User: This target, a DUF4253 domain-containing protein, has a helical tyrosine flanked by aspartates at its binding site. How does my starting antibody Fv meet it?
Target: MPADVLRMWVYEVSDHFDDHAAAMRRLMPQLARAMADGSLDGIGWGAHGLSRVNWRSWPAEQAAAVEAFVHAWWQDQLTAPEPPYPMEDVFETCASVARTVTPFLDGWVPGPVADGHLAHCVDDWLYDLLSDSDPFRWWYDDSRDAGVARLRTWLTQQAAPRLRACGQPDLAIRAELLALPYDERWAHPYWATASATN
Starting design: VH: EVQLQESGPSLVKPSQTLSLTCSVTGDSITNGVWNWIRKFPGNKLEYMGYIKSSGGTDYSPSLKSRISITRDTSKNQHYLQLNSVTSEDTATYYCASARRSDIFIFDYWGQGTTLTVSS VL: DIVMTQSHKFMSTSVGHRVSITCKASQDVHVLLAWYQQKPGQSPKLLIYWITNRFTGVPDRFTGSGSGTDFTLTISNVQSEDLADYFCQQSARRPPTFGGGTKLEIK

Computed backbone of the complex, before any changes:
């Protein structure tokens, strides 16, 4: 199938949910290949395509293939020093398709490249999370709120110690501030002494 | 060192879509947070919205139904689109940078571009 | 939205004097208060962030103070080039909002 036809199907949201799901199921092998090699023009297609279908209700072999691809792709991108897509976009795509953040956070195994991606994603997420805003753009369904809550907990309990260990103490402190009630977060002494140019 | 420059039309008719470009030099738009702010006649400043380095956006609630901020990282540009404009959208439009570490602190501003919405 | 009020729309002073520009927030904004200067025909420039921190290149005659809902920008030893509008801005709650401005005139 030509890449322009593939892109057209991925970016169109259909009012005919059953027809859209059938089309996505038939195109999935081509989508997986395009994502893996970075040939797909922008990554928001996952939020408009797979995240809007109940792919878990597909025949068991096909549903298992989607699940396996999302996890394998996440692991591959975590080890890539220069991934073809921004890592926060890859994360949101995986999380919104799977409708959970947990396996992608749990699978964030320490390493020099993966720790660099961690620091980058956390720095981006905290801009929204510190003001109690939502960092996600393409996660439309009800699982999003639980995902945000889980991410907040993981940042305070799991990410912050890792960030200190890999030489990011300023970012670690900011992640820890998420554990405080809003008013205490901004009353914290950190802001009186913090350097904006870390 | 970071420099921002707004460009686009100076005149738009009511009900049309305003489209503005912010060109950035001295840093990559994949770093930091990139904002739009407008100043009305009468000296009132209004925050409009941002696009983050990741491409994530957020908009002022009063504008959320009509605003879109997008980017082209290969051109180091970000764009403001405002639909269904009225004479109340007549303002000087600024793009401004913020660092990720600084929540809504606008450290560098473009020179501004004045837009008139006239019937 | 948090309303930022600058009670004096205009202030007049002379070179070498001290002037204080006030800003009041409708609710607690914590440390999340900034000041901007806009000279005639120019874009705004960041002066102060987090109440007291001077931005790069800002002369030390500009000082910020205050807490909670009440904030002050003080300009000591006013210079002729300080002729400008001055705006406060909060970032404690979305959307960030600005004060109405205070125009400093120098004579």
């Amino acid at each position: 199938m030509p890449a322009d036809v593939l892109r057209m199907w991925v970016y169109e949201v259909s009012d005919h949910f059953d027809d859209h799901a059938a089309a996505m199921r038939r195109l999935m092998p081509q989508l997986a290949r395009a994502m893996a090699d970075g040939s797909l023009d922008g990554i928001g297609w996952g939020a408009h395509g797979l995240s809007r279908v109940n792919w878990r209700s597909w025949p068991a072999e096909q549903a298992a293939a989607v699940e396996a691809f999302v996890h394998a792709w996440w692991q591959d991108q975590l080890t890539a020093p220069e991934p073809p897509y921004p890592m926060e976009d890859v994360f949101e795509t995986c999380a919104s398709v799977a409708r959970t953040v947990t396996p992608f956070l749990d699978g964030w195994v320490p390493g020099p490249v993966a720790d660099g991606h961690l620091a980058h994603c956390v720095d981006d997420w905290l801009y929204d999370l510190l003001s109690d805003s939502d960092p996600f753009r393409w996660w439309y369904d009800d699982s999003r709120d639980a995902g945000v809550a889980r991410l907040r907990t993981w940042l305070t309990q799991q990410a912050a110690p890792r960030l200190r260990a890999c030489g990011q103490p300023d970012l670690a402190i900011r992640a820890e501030l998420l554990a405080l009630p809003y008013d205490e977060r901004w009353a914290h002494p950190y802001w009186a002494t913090a350097s904006a140019t870390n | 060192e970071v420099q921002l420059q707004e460009s686009g039309p100076s005149l738009v008719k009511p009900s049309q879509t305003l489209s503005l470009t912010c060109s950035v030099t001295g840093d990559s738009i994949t770093n930091g947070v990139w904002n739009w702010i407008r100043k009305f006649p009468g000296n009132k400043l209004e925050y409009m919205g941002y696009i983050k380095s990741s491409g994530g956006t957020d908009y002022s609630p009063s504008l959320k139904s009509r605003i879109s901020i997008t980017r082209d990282t290969s051109k180091n540009q970000h764009y403001l689109q405002l639909n269904s404009v009225t004479s109340e959208d007549t303002a000087t439009y600024y793009c401004a940078s913020a660092r990720r570490s600084d929540i809504f602190i606008f450290d560098y501003w473009g020179q501004g571009t004045t837009l008139t919405v006239s019937s | 939205d948090i309303v930022m009020t600058q009670s004096h729309k205009f202030m007049s002073t002379s070179v070498g004097h001290r002037v204080s520009i006030t800003c009041k927030a409708s609710q607690d904004v914590h440390v999340l208060l900034a000041w901007y200067q806009q000279k005639p025909g120019q874009s705004p420039k960041l002066l102060i962030y987090w109440i007291t921190n001077r931005f790069t290149g800002v002369p030390d005659r500009f000082t910020g103070s205050g807490s909670g809902t009440d904030f002050t920008l003080t300009i000591s030893n006013v210079q002729s080039e300080d002729l400008a509008d001055y705006f406060c801005q909060q970032s404690a709650r979305r959307p960030p909002t600005f004060g109405g401005g205070t125009k400093l005139e120098i004579k």

Advisor: That tyrosine is Y127, surrounded by VH V33, Y50, K52, I103 and F104. Basic binder residues pair with target D123, D124 and D128, while VL covers target W186 and W191. All structures and outcomes here are model predictions, not experimental measurements. Numbering runs sequentially along each chain, not by an antibody scheme. The parent means the best design so far.

User: Is the VH K52F, VH G55E variant a weaker or stronger partner?

Advisor: Much weaker, the predictions say. In CDR-H2, K52 forms salt bridges with target D124 and D128, and the G55 backbone hydrogen-bonds to target R137. The variant has no reliable placement. Removing a positive charge and adding a negative one probably suits this acidic patch poorly.

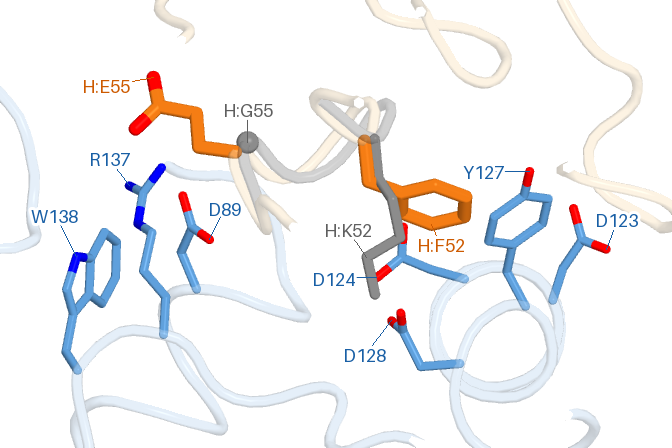
VH K52F and G55E overlaid on the parent's pose near target D124, D128 and R137, with old side chains gray, new ones orange and target residues blue. Each close-up shows one of several predicted models, with close polar atoms joined by dashes; a bond that most other predictions lack is treated as absent in the text.

User: I need something at least as good as the parent. Does VH K52R with VL Y49R clear that bar?

Advisor: No, it is predicted to fall short, and its pose is uncertain. Framework residue VL Y49 has no steady contact to lose. Arginine preserves the charge at VH 52, so its broader tip may fit less well between the target aspartates, though neither substitution is isolated.

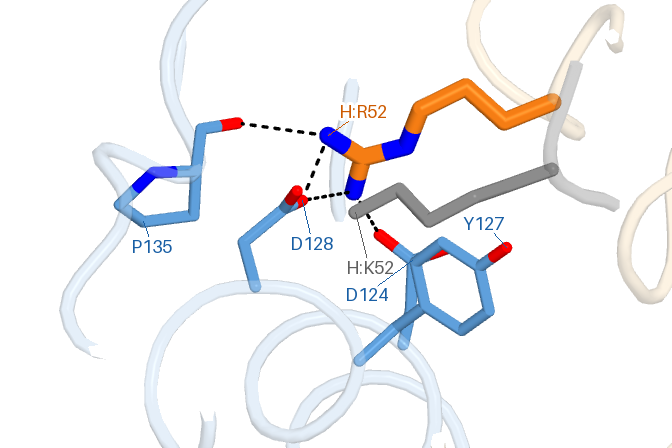
VH K52R beside target D124, Y127 and D128.

User: What's the effect of VH G55E with VH F104R?

Advisor: Negative, as modelled. In CDR-H3, F104 rests against target Y127 and hydrogen-bonds to it through its backbone. The variant cannot be placed confidently, but a charged side chain may be a poor substitute for that ring.

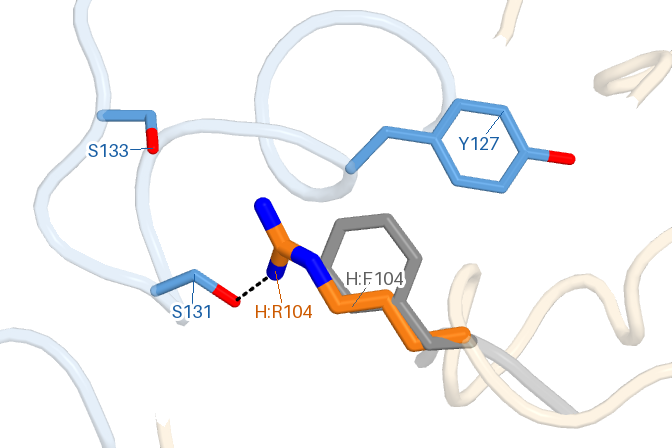
VH F104R near target Y127, S131 and S133.

User: I only have budget for improvements. Does VH F104P with VL R93K and R94F qualify?

Advisor: It doesn't; predicted binding drops sharply, with no dependable pose. In the parent's CDR-L3, R93 pairs with target D183, while R94 pairs with D128 and hydrogen-bonds to S131 and S133. Phenylalanine cannot supply those bonds, and proline at VH 104 lacks a backbone NH. Either could contribute.

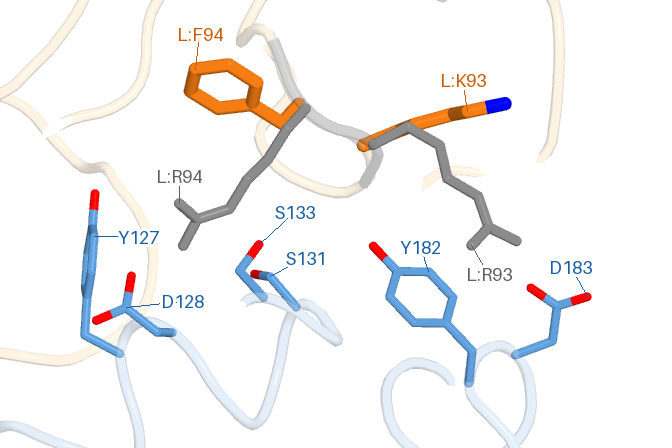
VL R94F and R93K near target D128, S131, S133 and D183.

User: Is it correct that VH G55E and G56F with VL V31I outperform the parent?

Advisor: Correct, by prediction, and this becomes the parent. Where VH G56 only grazes target R137, phenylalanine lies against the loop of P135, F136 and R137. In CDR-L1, I31 keeps target W191 and also reaches W186. VH E55 gives up the backbone bond to R137, and VH S54 loses its bond to target D124. The added hydrophobic contact likely outweighs these losses. G55E is evidently tolerable here, which casts suspicion on its earlier companions, K52F and F104R.

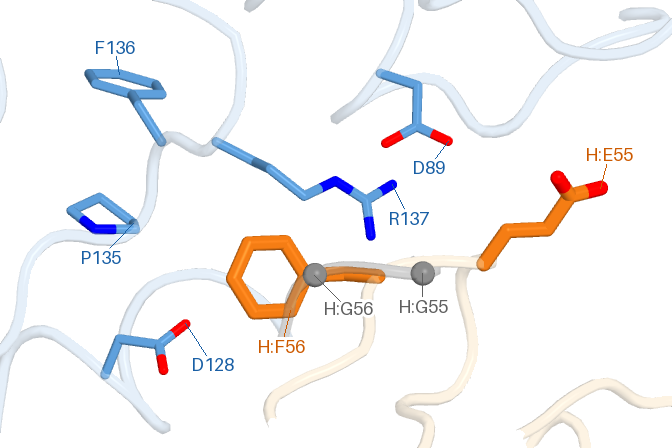
VH G56F and G55E beside target D89, P135, F136 and R137.

User: Does VH S53Y with VL Y49R do anything to binding?

Advisor: Yes, it strengthens predicted binding, and both substitutions carry forward. VH S53 only brushes target E88 and D124, whereas tyrosine sits against P86, and aromatic rings often pair well with proline. VL R49 newly reaches target N198, so either could account for the gain. Its presence here also suggests K52R caused the earlier setback.

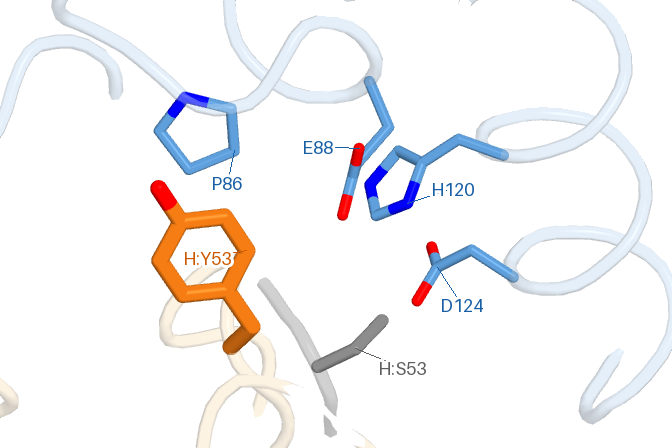
VH S53Y near target P86, E88, H120 and D124.

User: Is VH I103N with VL L32F weaker or stronger?

Advisor: Far weaker, it appears from the model, which finds no trustworthy pose. VH I103 nestles among target Y127, L130 and W186, and VL L32 also touches W186. Asparagine is probably too polar for this hydrophobic patch, and phenylalanine may crowd it.

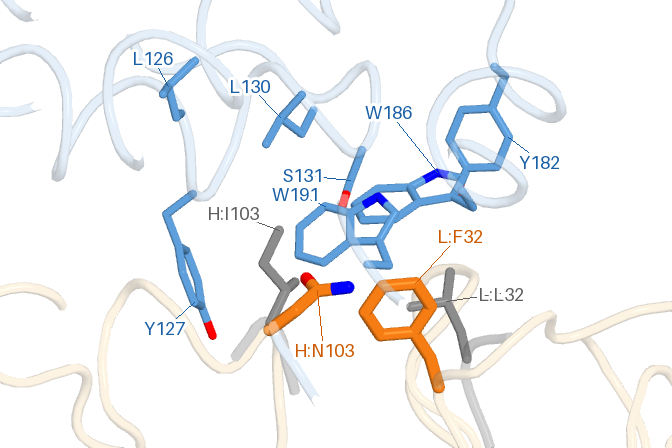
VH I103N and VL L32F around target Y127, L130 and W186.

User: Does VH V33I and Y50Q with VL R94K at least match the parent?

Advisor: No, it is predicted to fall far short, and its position is unresolved. VH V33 and Y50 both contact target Y127, while VH Y50 and VL R94 both bond to D128. Glutamine removes a ring, isoleucine adds bulk, and lysine offers fewer hydrogen-bonding options than arginine. Any of these might disrupt the center of the site.

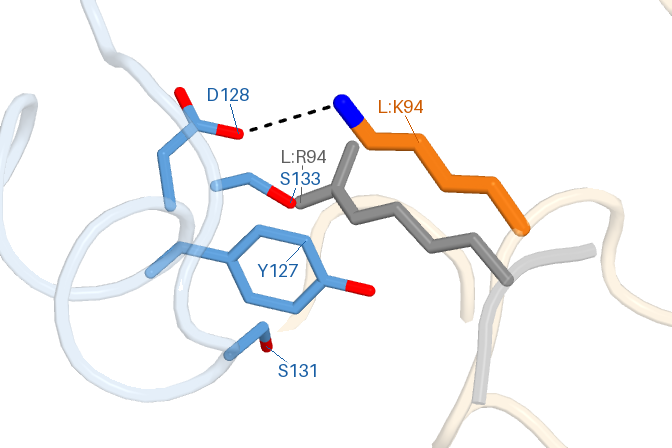
VL R94K near target Y127, D128, S131 and S133.

User: What is the effect of VH S54L with VL L32I?

Advisor: Negative, and strongly so in the prediction. VH S54 sits against target E88, and VL L32 against W186. Leucine may be too large and oily beside the glutamate, and isoleucine's branching may fit the tryptophan poorly. With no credible pose, both ideas remain tentative.

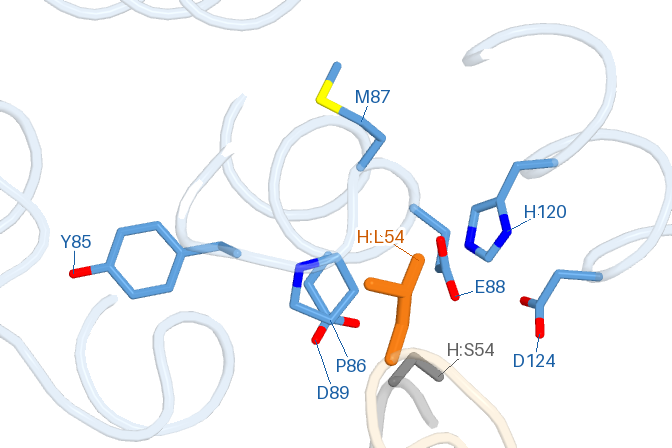
VH S54L overlaid on the parent's pose near target P86, E88 and D124.

User: Does VH R100Q with VH D102F earn a place in my budget?

Advisor: It doesn't; computed binding goes down. Q100 still touches target D123 and D124 but loses arginine's salt bridge to D124. F102 reaches target R174 and W191, where aspartate only skims Y127, yet VH F56 slips off target P135 and F136. The new contacts apparently fail to repay those losses.

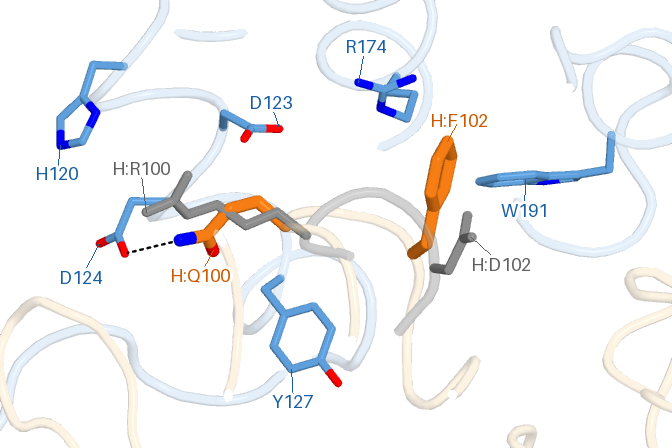
VH R100Q and D102F near target D123, D124, R174 and W191.

User: Is it correct that VH Y50R with VH Y53H outperforms the parent?

Advisor: Incorrect; it is predicted to underperform badly, with no settled pose. Y50 contacts target Y127 and hydrogen-bonds to D128, while Y53 covers P86. Arginine could in principle pair with D128, but both replacements tried at VH 50 occur in much poorer variants, hinting that its ring matters.

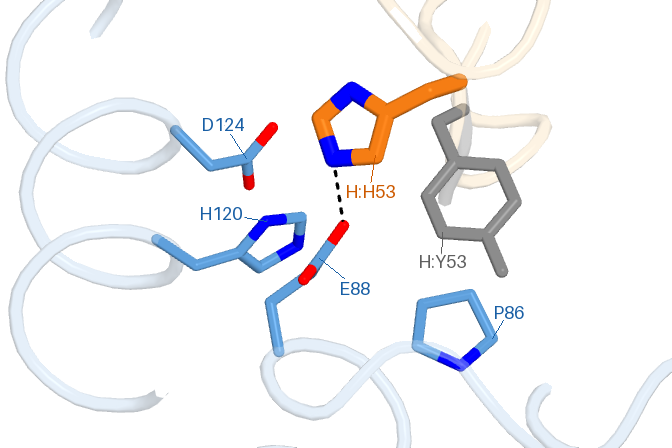
VH Y53H near target P86, E88 and H120.

User: Does VH S101I with VL N53Q change binding at all?

Advisor: Yes, modelled binding strengthens, making this the parent. VH S101 hardly reaches target R174, whereas isoleucine lies against it, plausibly along its hydrocarbon stem. VL I31 regains contact with target W186. In CDR-L2, Q53 has less contact with target S195 than asparagine does, and VL R94 loses its bond to the Y127 backbone. I101 is the likelier contributor, though it is not tested alone.

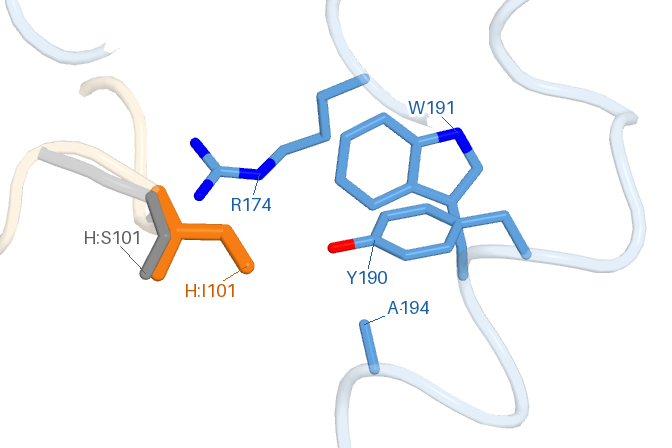
VH S101I beside target R174, W191 and A194.

User: Is VH F104R with VL P96L a stronger or weaker partner?

Advisor: Much weaker, according to the model. R104 touches target Y127 but loses the backbone hydrogen bond. The pose shifts, with VH K52 losing its bond to the target D124 backbone and VH Y53 leaving H120. Neither residue at VL 96 contacts the target steadily, though losing proline could reshape CDR-L3.

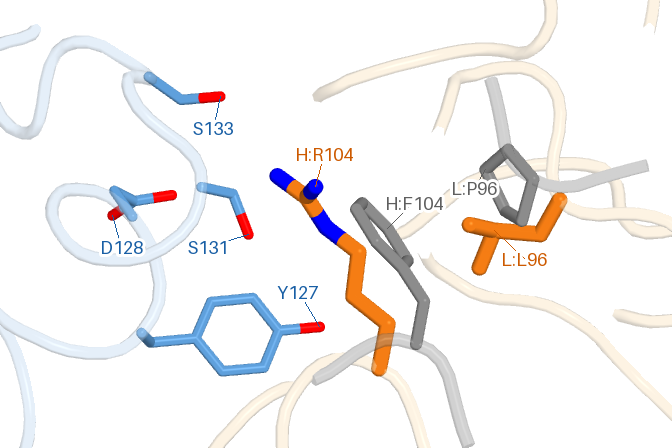
VH F104R and VL P96L near target Y127, D128 and S131.

User: Does VH R99D and F104R with VL F55Y hold the parent's level?

Advisor: No, it is predicted to fall far below, without a convincing pose. VH R99 contacts target N198, VH F104 bonds to Y127, and VL F55 has no steady contact. Reversing a charge near an acidic site may hurt, and every variant replacing F104 fares worse, although always with other substitutions.

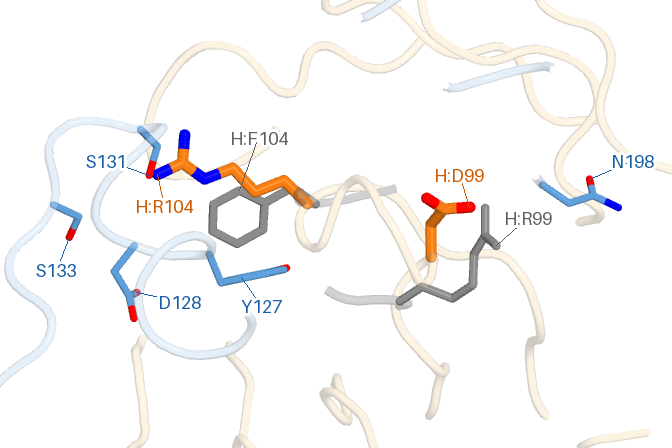
VH R99D and F104R overlaid on the parent's pose near target Y127 and N198.

User: What's the effect of VH F56L, R99P and D102S?

Advisor: Neutral, as computed, so the parent stays. L56 keeps target P135 and R137 but loses F136. P99 gives up target N198, and S102 drops a marginal contact with Y127. Meanwhile, VH R100 gains a salt bridge to target D123, which may compensate.

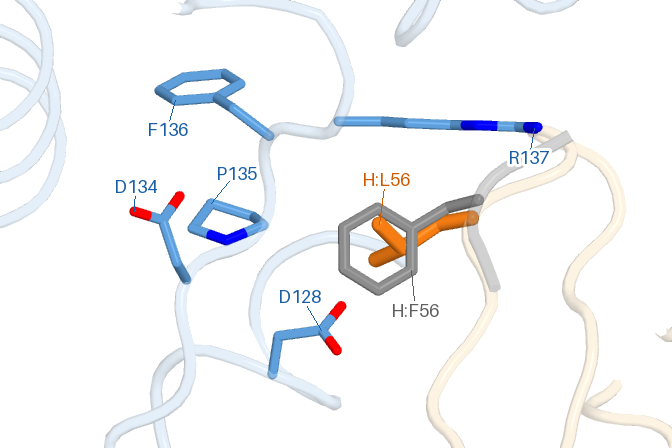
VH F56L beside target P135, F136 and R137.

User: Which design is best overall, and what does this target want?

Advisor: The best carries VH S53Y, G55E, G56F and S101I with VL V31I, Y49R and N53Q. It is predicted to bind far better than the starting design, with a confidently modelled interface.
Final design: VH: EVQLQESGPSLVKPSQTLSLTCSVTGDSITNGVWNWIRKFPGNKLEYMGYIKYSEFTDYSPSLKSRISITRDTSKNQHYLQLNSVTSEDTATYYCASARRIDIFIFDYWGQGTTLTVSS VL: DIVMTQSHKFMSTSVGHRVSITCKASQDVHILLAWYQQKPGQSPKLLIRWITQRFTGVPDRFTGSGSGTDFTLTISNVQSEDLADYFCQQSARRPPTFGGGTKLEIK

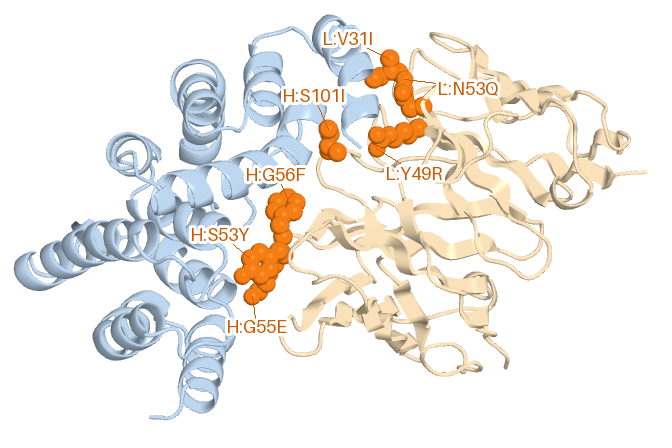
The whole final complex, with the target pale blue, the binder pale orange and side chains that differ from the start as orange spheres.

Because the substitutions come in groups, individual preferences are inferences. At the center, the predictions favor aromatic VH Y50 and F104 and aliphatic VH V33 and I103 around target Y127. They favor VH K52, VH R100 and VL R94 for the acidic stretch of D123, D124 and D128. Target W186 and W191 suit hydrophobic VL I31, L32 and W50, with VL H30 hydrogen-bonding to D183.

At the edges, they favor larger side chains in place of small ones: tyrosine at VH 53 against target P86, phenylalanine or perhaps leucine at VH 56 against the P135 loop, and isoleucine at VH 101 against R174. They disfavor removing the central positive charges, making VH 103 or 104 polar, and probably enlarging VH S54. Even conservative swaps at VH K52, VL L32 and VL R94 appear only in variants predicted to bind worse.